# Mutating a nanobody against an SprT-like domain

The target is an SprT-like domain-containing protein from Verrucomicrobiota: MRSQRTEASIQSMLECVFNKLKDWSVIWGYTLLPRTLNIEFIPAEDPDLGKCHFASNTVFLNASLLQSGKESLLLETLCHEAAHWMAFRRHGLGIESHGPEWEAYMRKAGFEPRAHYHDQ

The starting binder is a nanobody (VHH), numbered sequentially along its chain: QVQLQESGGGLVQPGGSLRLSCIASGRTSSIFDIGWFRQVPGKERTFVSGIFWRNGVTYYVNSVKGRFTISRDRAKNTVYLQMNSLKPEDTAVYYCAALSRVTLRYYWGQGTQVTVSS

In silico complex, binder last:
Amino acid sequence: MRSQRTEASIQSMLECVFNKLKDWSVIWGYTLLPRTLNIEFIPAEDPDLGKCHFASNTVFLNASLLQSGKESLLLETLCHEAAHWMAFRRHGLGIESHGPEWEAYMRKAGFEPRAHYHDQ
Amino acid sequence: QVQLQESGGGLVQPGGSLRLSCIASGRTSSIFDIGWFRQVPGKERTFVSGIFWRNGVTYYVNSVKGRFTISRDRAKNTVYLQMNSLKPEDTAVYYCAALSRVTLRYYWGQGTQVTVSS
């Protein structure tokens, strides 16, 4: 017998983005994170899944991630970019972008650090 | 905080078109996105299309891509859903909803019926 999974709605995915920022703000020790870090979505046709723009306090996420079945990739991409923002905020722009500082934020949030691709 | 009012529903034949409108009022500066959802009686509400308020980026469920177009008029605080090539399976109550980035809550309209029938 084949069970049918209940997939998260798009409403639920967007709510989860903001809820995760709140959760990570506690884990990363910066409770102002949800108020400080802007989240914007970029067109699905953009080749990047995510970007961190530190000067504007903005993480960009690809709108293609707003699909049924992409929930984990959305949150991993968000974490990847938010971890960049945290690492740069705490340690300065001169650190290695995928260095030990970024890796520590990723691991605290429960993600294995995968440097390539999500970083552009 | 945010109030939404839908209009534009009705009865059309298969292959026809309708344009839905959603007017936002209240704390509209807090809107992150506005989307359209639809519900058939006895089933859960499902996503159709959305538009991010700040930059105008749009997104769609696959079953409506190429047939439905979401757009906005920021001066009027209005979002539109142009529905073309309508099929009987598009029959539903259509709701617009806004996510507030301040309250982190969805605010819903009362719905407008779309019926596609021969």
């Amino acid at each position: 017998m084949r069970s049918q999974r209940t997939e998260a709605s798009i409403q639920s995915m967007l709510e989860c983005v903001f809820n995760k920022l709140k959760d990570w703000s506690v884990i990363w020790g910066y409770t102002l994170l949800p108020r400080t870090l802007n989240i914007e979505f970029i067109p699905a046709e953009d080749p990047d899944l995510g970007k961190c723009h530190f000067a504007s306090n903005t993480v960009f996420l690809n709108a293609s991630l707003l699909q049924s079945g992409k929930e984990s990739l959305l949150l991993e991409t968000l974490c990847h970019e938010a971890a960049h923002w945290m690492a740069f905020r705490r340690h300065g722009l001169g650190i290695e972008s995928h260095g030990p500082e970024w890796e520590a934020y990723m691991r605290k949030a429960g993600f294995e650090p995968r440097a390539h691709y999500h970083d552009q | 905080q945010v109030q939404l009012q839908e209009s534009g529903g009705g009865l059309v034949q298969p292959g026809g078109s309708l344009r839905l409108s959603c007017i936002a009022s209240g704390r509209t500066s807090s809107i992150f996105d506005i989307g359209w959802f639809r519900q058939v009686p006895g089933k859960e509400r499902t996503f159709v299309s959305g538009i991010f308020w700040r930059n105008g980026v749009t997104y769609y469920v696959n079953s409506v891509k190429g047939r439905f177009t979401i757009s906005r008029d920021r001066a009027k605080n209005t979002v539109y859903l142009q529905m073309n090539s309508l099929k009987p399976e598009d029959t539903a109550v259509y709701y617009c909803a806004a996510l507030s980035r301040v309250t982190l809550r969805y605010y819903w309209g009362q719905g407008t019926q779309v019926t596609v029938s021969s």

All structures and binding outcomes here come from computational prediction rather than measurement.

## F32I/Y59F

What happens if the binder trades a CDR1 ring for a branched side chain and loses a hydroxyl in CDR2?

F32I/Y59F is computed to be strongly unfavorable against the reference, meaning the best design so far, which here is the starting one. In the reference, F32 lies against the target's F18, I39 and F41, and Y59 against its I10 and L66. The variant cannot be placed reliably on the target. Isoleucine may cover the first hydrophobic patch poorly, but either mutation could be responsible.

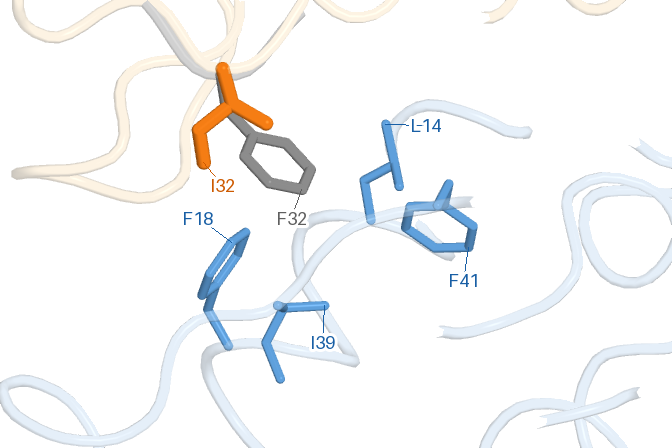
F32I laid onto the earlier pose near target L14, F18, I39 and F41, with the old side chain gray, the new one orange and target residues blue. The close-ups each come from a single predicted structure, whose polar contacts are dashed; only those that persist from model to model count as bonds in the text.

## L104Q/Y106F

How does the binder fare when one CDR3 position becomes more polar and another less so?

With L104Q/Y106F it is more likely to bind, by the model. Q104 rests on target F18, as the leucine did. F106 still lies against target Q11 and E15, though the tyrosine's hydrogen bond to the Q11 backbone is gone. That bond therefore seems dispensable, but the contacts do not reveal which mutation brings the gain. Both are carried into the new reference.

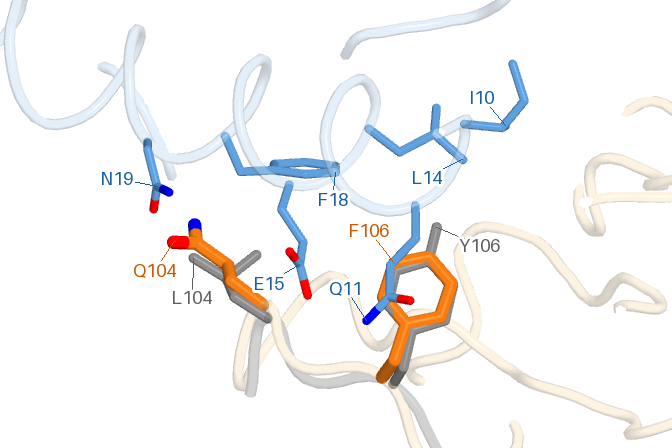
L104Q/Y106F beside target Q11, E15 and F18.

## R54S/V57M

What follows from shortening one CDR2 side chain and lengthening another?

R54S/V57M leaves the binder far less likely to bind, by the model, and it is dropped. R54 forms a salt bridge with target E40, while V57 sits against target I42 and P43. Serine cannot replace that charge pairing, and methionine could crowd the space valine fills. With no trustworthy complex predicted, both explanations remain conjecture.

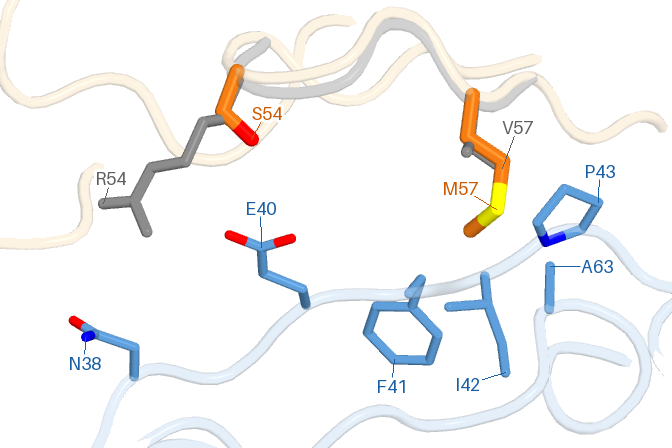
R54S/V57M laid onto the earlier pose near target E40, I42 and P43.

## D33V/F106T

What is the effect of small, branched side chains at position 33 in CDR1 and 106 in CDR3?

D33V/F106T is computed to be unfavorable, so the reference stands. V33 makes real contact with target L14, which D33 only grazes. T106 hydrogen-bonds to target Q11 and E15 but no longer packs against E15, and the binder's R101 gains a salt bridge to target E40. These additions may not repay the loss of the ring at 106, although the two mutations cannot be judged separately.

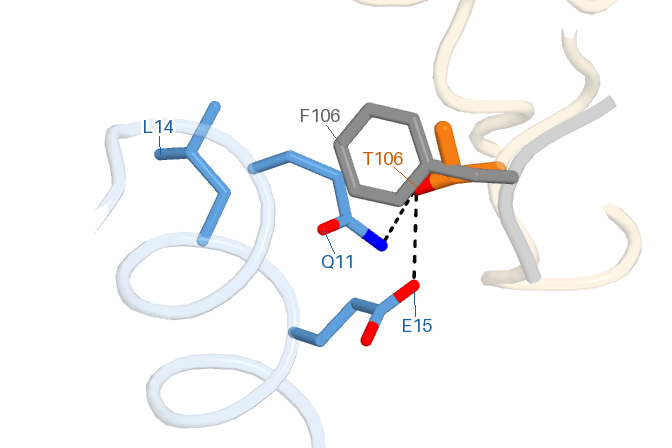
F106T beside target Q11, L14 and E15.

## F52D/V57T

How do two more polar residues in CDR2 affect the prediction?

The model finds F52D/V57T much less likely to bind and gives it no dependable pose. In the reference, F52 meets the target's L14, F41 and L66, all hydrophobic. An aspartate there would have to shed water without finding a charged partner, a plausible cause of the decline. Threonine keeps valine's shape but brings a hydroxyl toward target I42 and P43, and may contribute too.

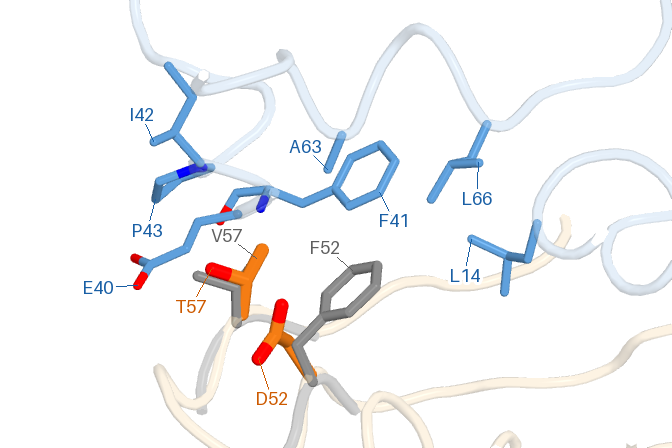
F52D/V57T laid onto the earlier pose near target L14, F41, I42, P43 and L66.

## F32H

How does histidine compare with phenylalanine at binder position 32?

F32H is computed to be highly unfavorable. The reference's contacts with target F18, I39 and F41 give way to a complex too uncertain to interpret. Since this is the only mutation, it shows that a flat ring alone is not enough. Histidine is smaller and more polar, and probably matches these nonpolar neighbors poorly.

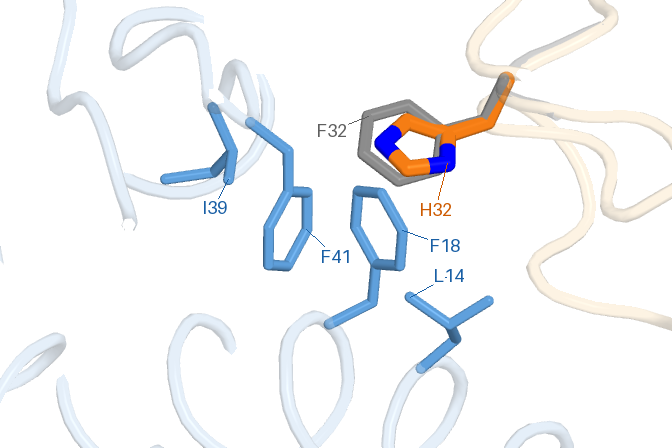
F32H laid onto the earlier pose near target F18, I39 and F41.

## F32Y/F52P

What comes of adding a hydroxyl in CDR1 and a proline in CDR2?

For F32Y/F52P, the computed effect is very unfavorable, and no reliable binding arrangement emerges. Both original rings touch target F41, with F32 also reaching F18 and I39, and F52 reaching L14 and L66. Proline offers much less surface and restricts the backbone, while tyrosine adds polarity. This variant alone cannot divide the blame.

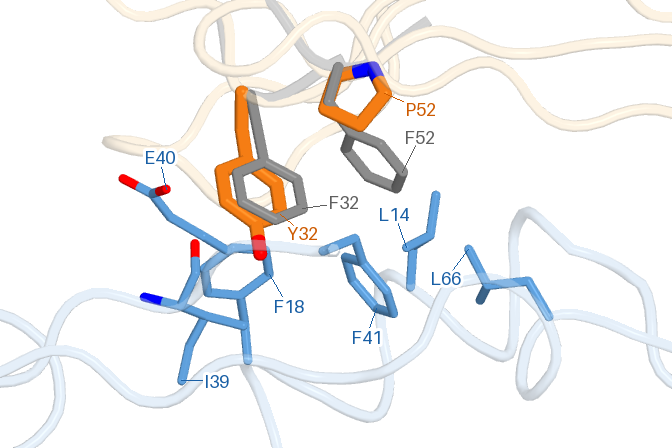
F32Y/F52P laid onto the earlier pose near target L14, F18, I39, F41 and L66.

## F32Y

What does the tyrosine at 32 do by itself?

F32Y is less likely to bind than the reference, by the model, though the drop is smaller than with F52P alongside it. Y32 stays on target F18 and hydrogen-bonds to the I39 backbone, but stops packing against I39 and F41. The new bond apparently does not make up for that hydrophobic contact. The comparison also suggests that the proline added harm of its own.

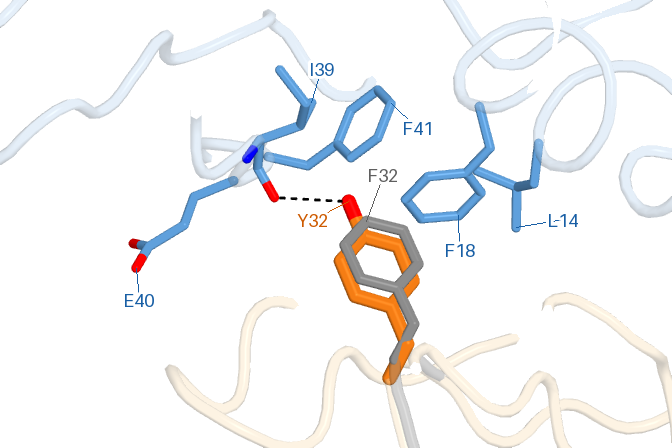
F32Y beside target F18, I39 and F41.

## R101K/Q104A

What happens when CDR3 swaps one positive residue for another and trims a glutamine to alanine?

R101K/Q104A is computed to be favorable and becomes the reference. Both positions touch target F18 before and after. Nearby, the binder's L99 gains contact with target E15, and F106 gains a backbone hydrogen bond involving E15. Meanwhile, binder F52 loses target L14 and binder V57 loses target I42. The smaller side chains may let CDR3 settle closer to the target helix, but neither mutation can be credited alone.

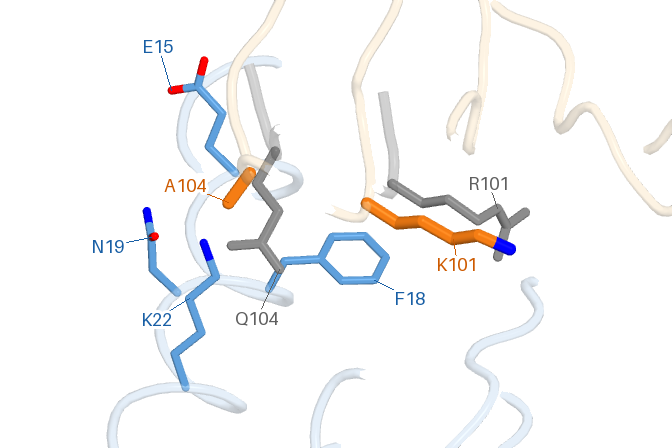
R101K/Q104A beside target E15 and F18.

## F32I/F106L

How do aliphatic side chains compare with the rings at binder positions 32 and 106?

By the model, F32I/F106L is far less likely to bind, and its placement is uncertain. The reference uses F32 to cover target F18, I39 and F41, and F106 to cover target Q11, L14 and E15. Both replacements are hydrophobic, so size and shape probably matter at one site or both.

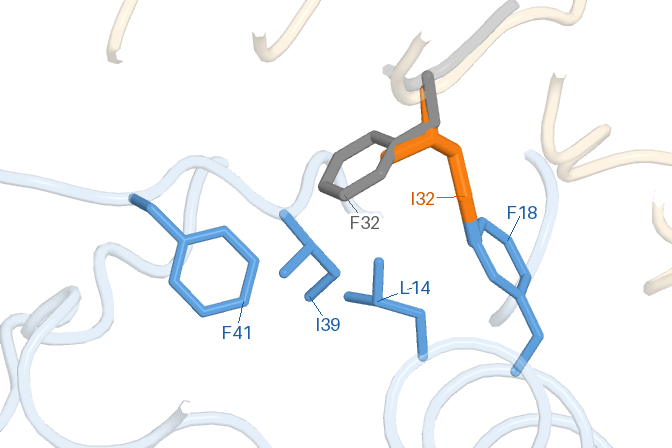
F32I near target L14, F18, I39 and F41.

## D33T

What does a neutral, polar residue do in place of the aspartate in CDR1?

D33T makes the binder more likely to bind, by the model, and is carried forward. Like the aspartate, T33 only brushes target L14, but the binder's Y59 now packs against that leucine. Removing a charge beside a hydrophobic surface may help, although the local contacts explain little. The earlier D33V also removed this charge, and any benefit could have been masked by F106T.

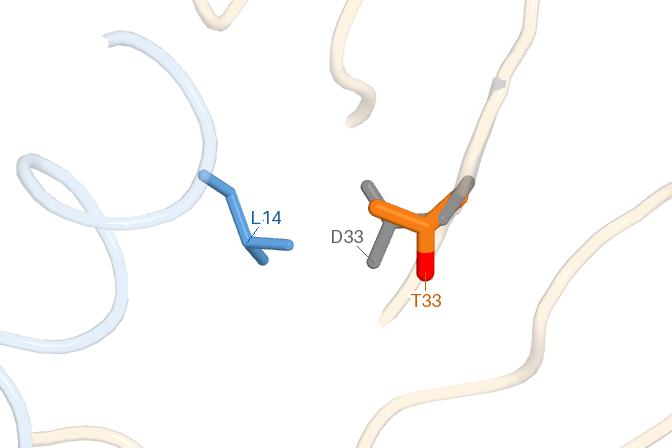
D33T beside target L14.

## L99D

How does an acidic residue fare at position 99 in CDR3?

L99D is computed to be severely unfavorable. In the reference, L99 lies against L14, E15 and F18 on the target helix, whereas the variant has no convincing bound position. Aspartate would put a negative charge between two hydrophobic side chains and next to a glutamate, so both lost packing and repulsion are plausible.

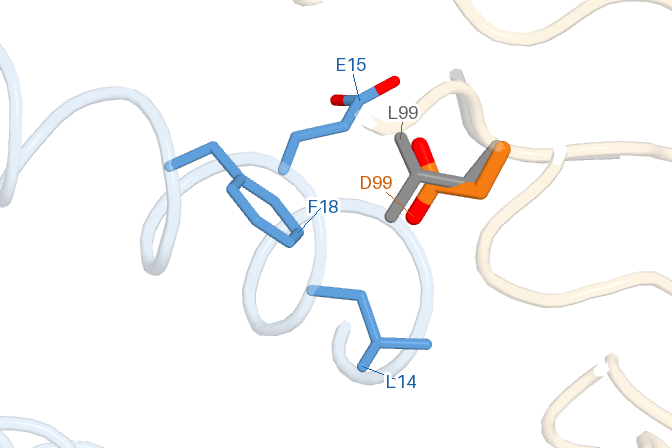
L99D laid onto the earlier pose near target L14, E15 and F18.

## L99N

And what about aspartate's uncharged counterpart at the same position?

L99N is also much less likely to bind, by the model. N99 makes only glancing contact with target L14, E15 and F18, which leucine packs against, and binder Y59 loses its contact with L14. Charge therefore cannot be the whole problem at 99. The site appears to need leucine's nonpolar bulk.

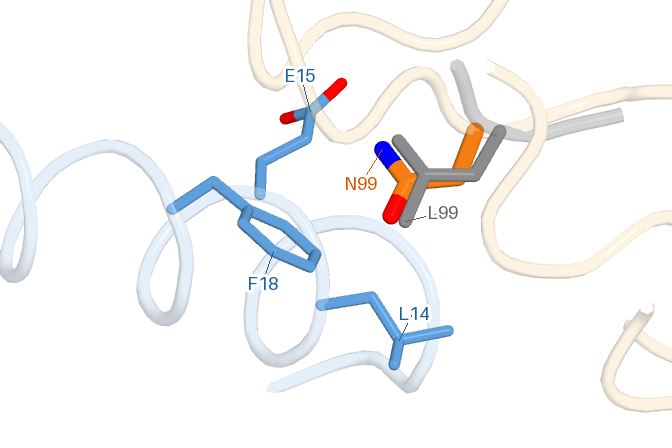
L99N beside target L14, E15 and F18.

## Y59W/F106S

What results from a larger ring in CDR2 together with a serine in CDR3?

The pair Y59W/F106S is computed to be very unfavorable. W59 keeps the tyrosine's contacts with target L14 and L66 and adds I10. S106 hydrogen-bonds to target Q11 and E15 but gives up packing on L14 and E15, and the framework residue W108 loses target Q11. As with threonine at 106, polar bonds seem a poor exchange for the ring, though the tryptophan's own effect is unknown.

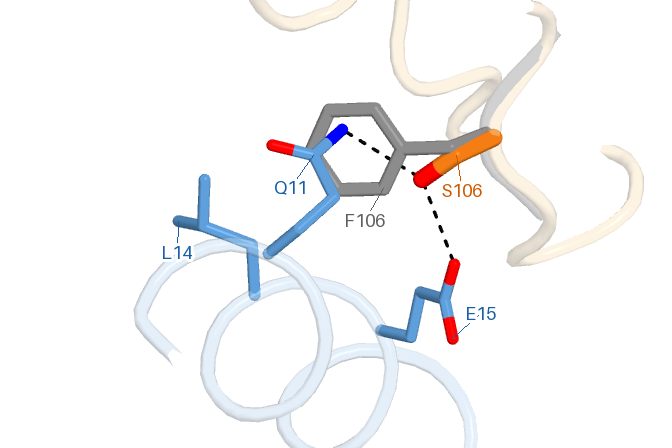
F106S beside target Q11, L14 and E15.

## F32M/V57I

How does the binder respond to hydrophobic replacements at 32 in CDR1 and 57 in CDR2?

F32M/V57I is far less likely to bind, by the model. M32 touches the same target residues as phenylalanine, F18, I39 and F41, and I57 stays on target P43, so these contacts do not explain the result. The losses lie elsewhere: binder Y59 leaves target L14, L99 leaves target E15, and F106 loses its backbone hydrogen bond with E15. Either mutation might subtly alter how the binder sits.

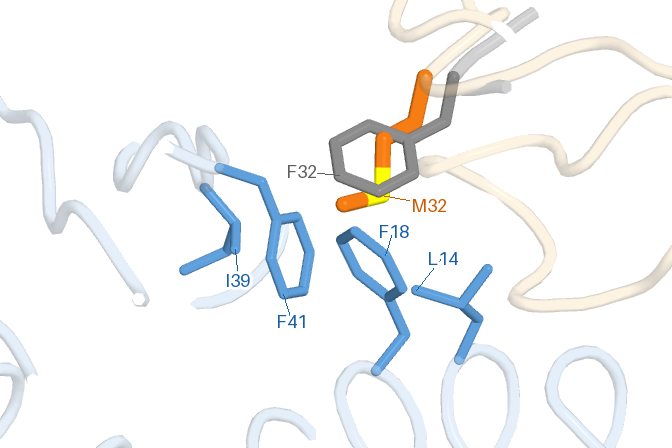
F32M beside target F18, I39 and F41.

## F106L

What does leucine at 106 do without an accompanying mutation?

On its own, F106L is computed to be strongly unfavorable. L106 keeps contact with target Q11 but loses L14, E15 and the backbone hydrogen bond, and binder W108 also comes away from Q11. This isolates the importance of position 106, where a broad ring appears to span the helix surface better than a branched chain. The earlier decline with F32I/F106L thus need not have come from position 32.

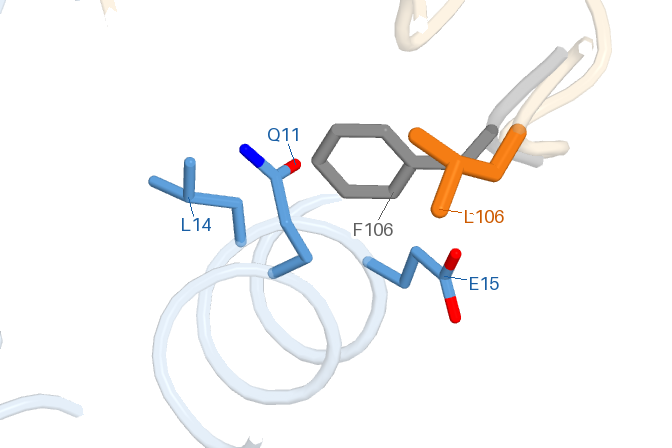
F106L beside target Q11, L14 and E15.

## L99V/F106Y

What if CDR3 takes a valine at 99 and returns to its original tyrosine at 106?

The model rates L99V/F106Y much less likely to bind. V99 scarcely reaches target F18 and loses L14 and E15. Y106 lies on target Q11 and E15 but lacks the phenylalanine's L14 contact and backbone hydrogen bond. Binder F52 and V57 regain target L14 and I42, respectively, without rescuing the variant. Valine is probably too short, although the tyrosine may share responsibility.

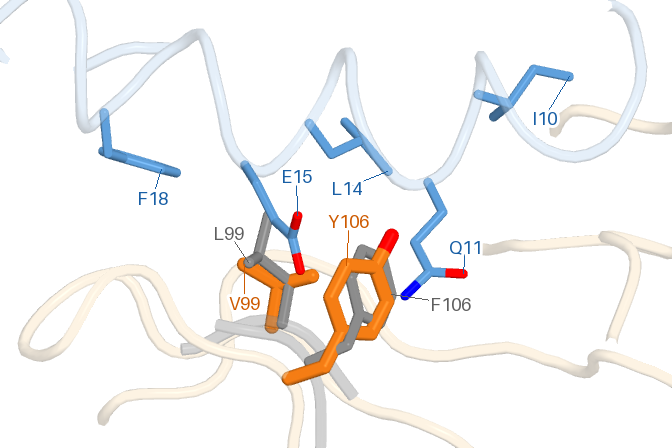
L99V/F106Y beside target Q11, L14, E15 and F18.

## L99K/K101N

What is the effect of moving a positive charge in CDR3 from 101 to 99?

L99K/K101N is computed to be highly unfavorable. K99 touches target E15 without forming a salt bridge and loses L14 and F18, while N101 has only a faint hold on the F18 that lysine rested against. Binder F106 loses target L14 and its backbone hydrogen bond, though V57 regains target I42. Both mutations reduce coverage of F18, which may matter more than placing opposite charges together.

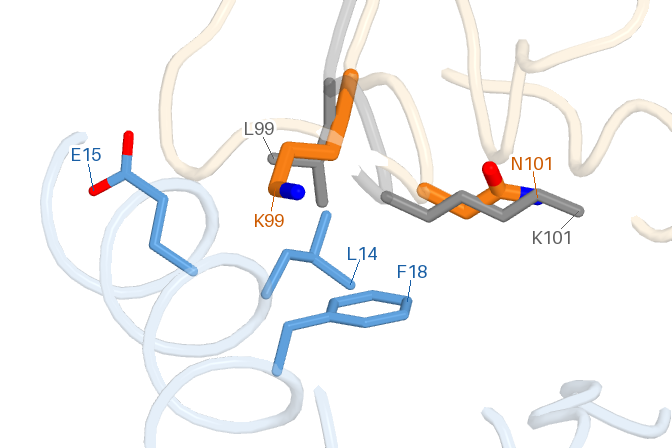
L99K/K101N beside target L14, E15 and F18.

## A104G/F106D

How do a glycine at 104 and an aspartate at 106 change the prediction?

With A104G/F106D, the binder is far less likely to bind, by the model, and its pose shifts. G104 leaves target F18 and only skims Q11. D106 moves from target Q11, L14 and E15 to S9 and I10, hydrogen-bonding to the backbone of I10 and Q11.

The shift brings binder F32, T33 and F37 onto target L14, I10 and A8, respectively. It also separates F32 from target F41, F37 from target Q11 and F47 from target I10. Losing the ring, adding a charge and loosening the loop could all contribute.

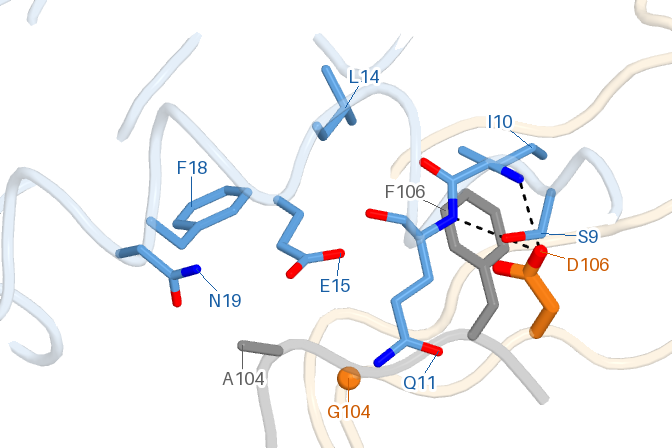
A104G/F106D beside target S9, I10, Q11, L14, E15 and F18.

## The resulting design

The best design overall is the reference established by D33T, which differs from the start by D33T/R101K/L104A/Y106F. By the model, it is far more likely to bind than the starting nanobody, and its interface is predicted with confidence.

Its sequence is: QVQLQESGGGLVQPGGSLRLSCIASGRTSSIFTIGWFRQVPGKERTFVSGIFWRNGVTYYVNSVKGRFTISRDRAKNTVYLQMNSLKPEDTAVYYCAALSKVTARFYWGQGTQVTVSS

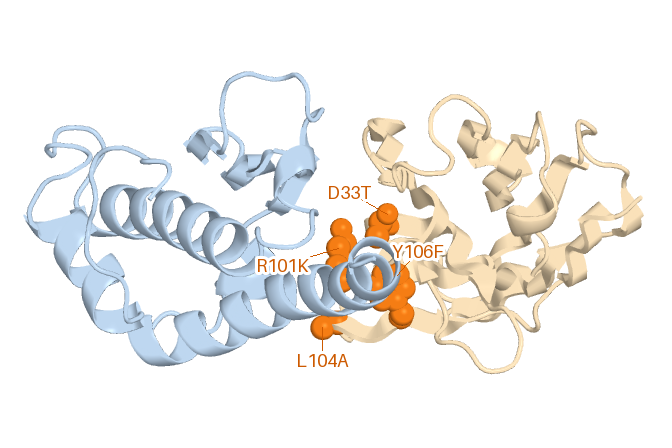
The whole final complex, with the target pale blue, the binder pale orange and side chains that differ from the start as orange spheres.

## What this target wants from a binder

The predictions favor well-fitted nonpolar side chains across the target's helix, around L14 and F18, and its neighboring strand, around I39 and F41. Single mutations give the clearest evidence for three binder positions. Phenylalanine is preferred at 32, against target F18, I39 and F41. Leucine is preferred at 99, against L14, E15 and F18, and phenylalanine at 106, against Q11, L14 and E15.

In CDR2, the favored design keeps aromatic F52 and Y59 against target L66, a compact V57 on P43, and a positive R54 paired with E40. Mutations at these positions were only tried in pairs, so their individual importance is less certain. The binder's N55 hydrogen bond to the target F41 backbone goes untested, as do the framework contacts of F37 and W108 with target Q11, F47 with I10, and T46 with E7.

Computed gains come from neutral threonine in place of aspartate at 33, and from lysine at 101 together with alanine at 104, both beside target F18. The predictions argue against polar or charged residues at 99, polar rings at 32 and non-aromatic replacements at 106. They also discourage trading hydrophobic packing for hydrogen bonds, since several variants gain such bonds and are still predicted to be less likely to bind.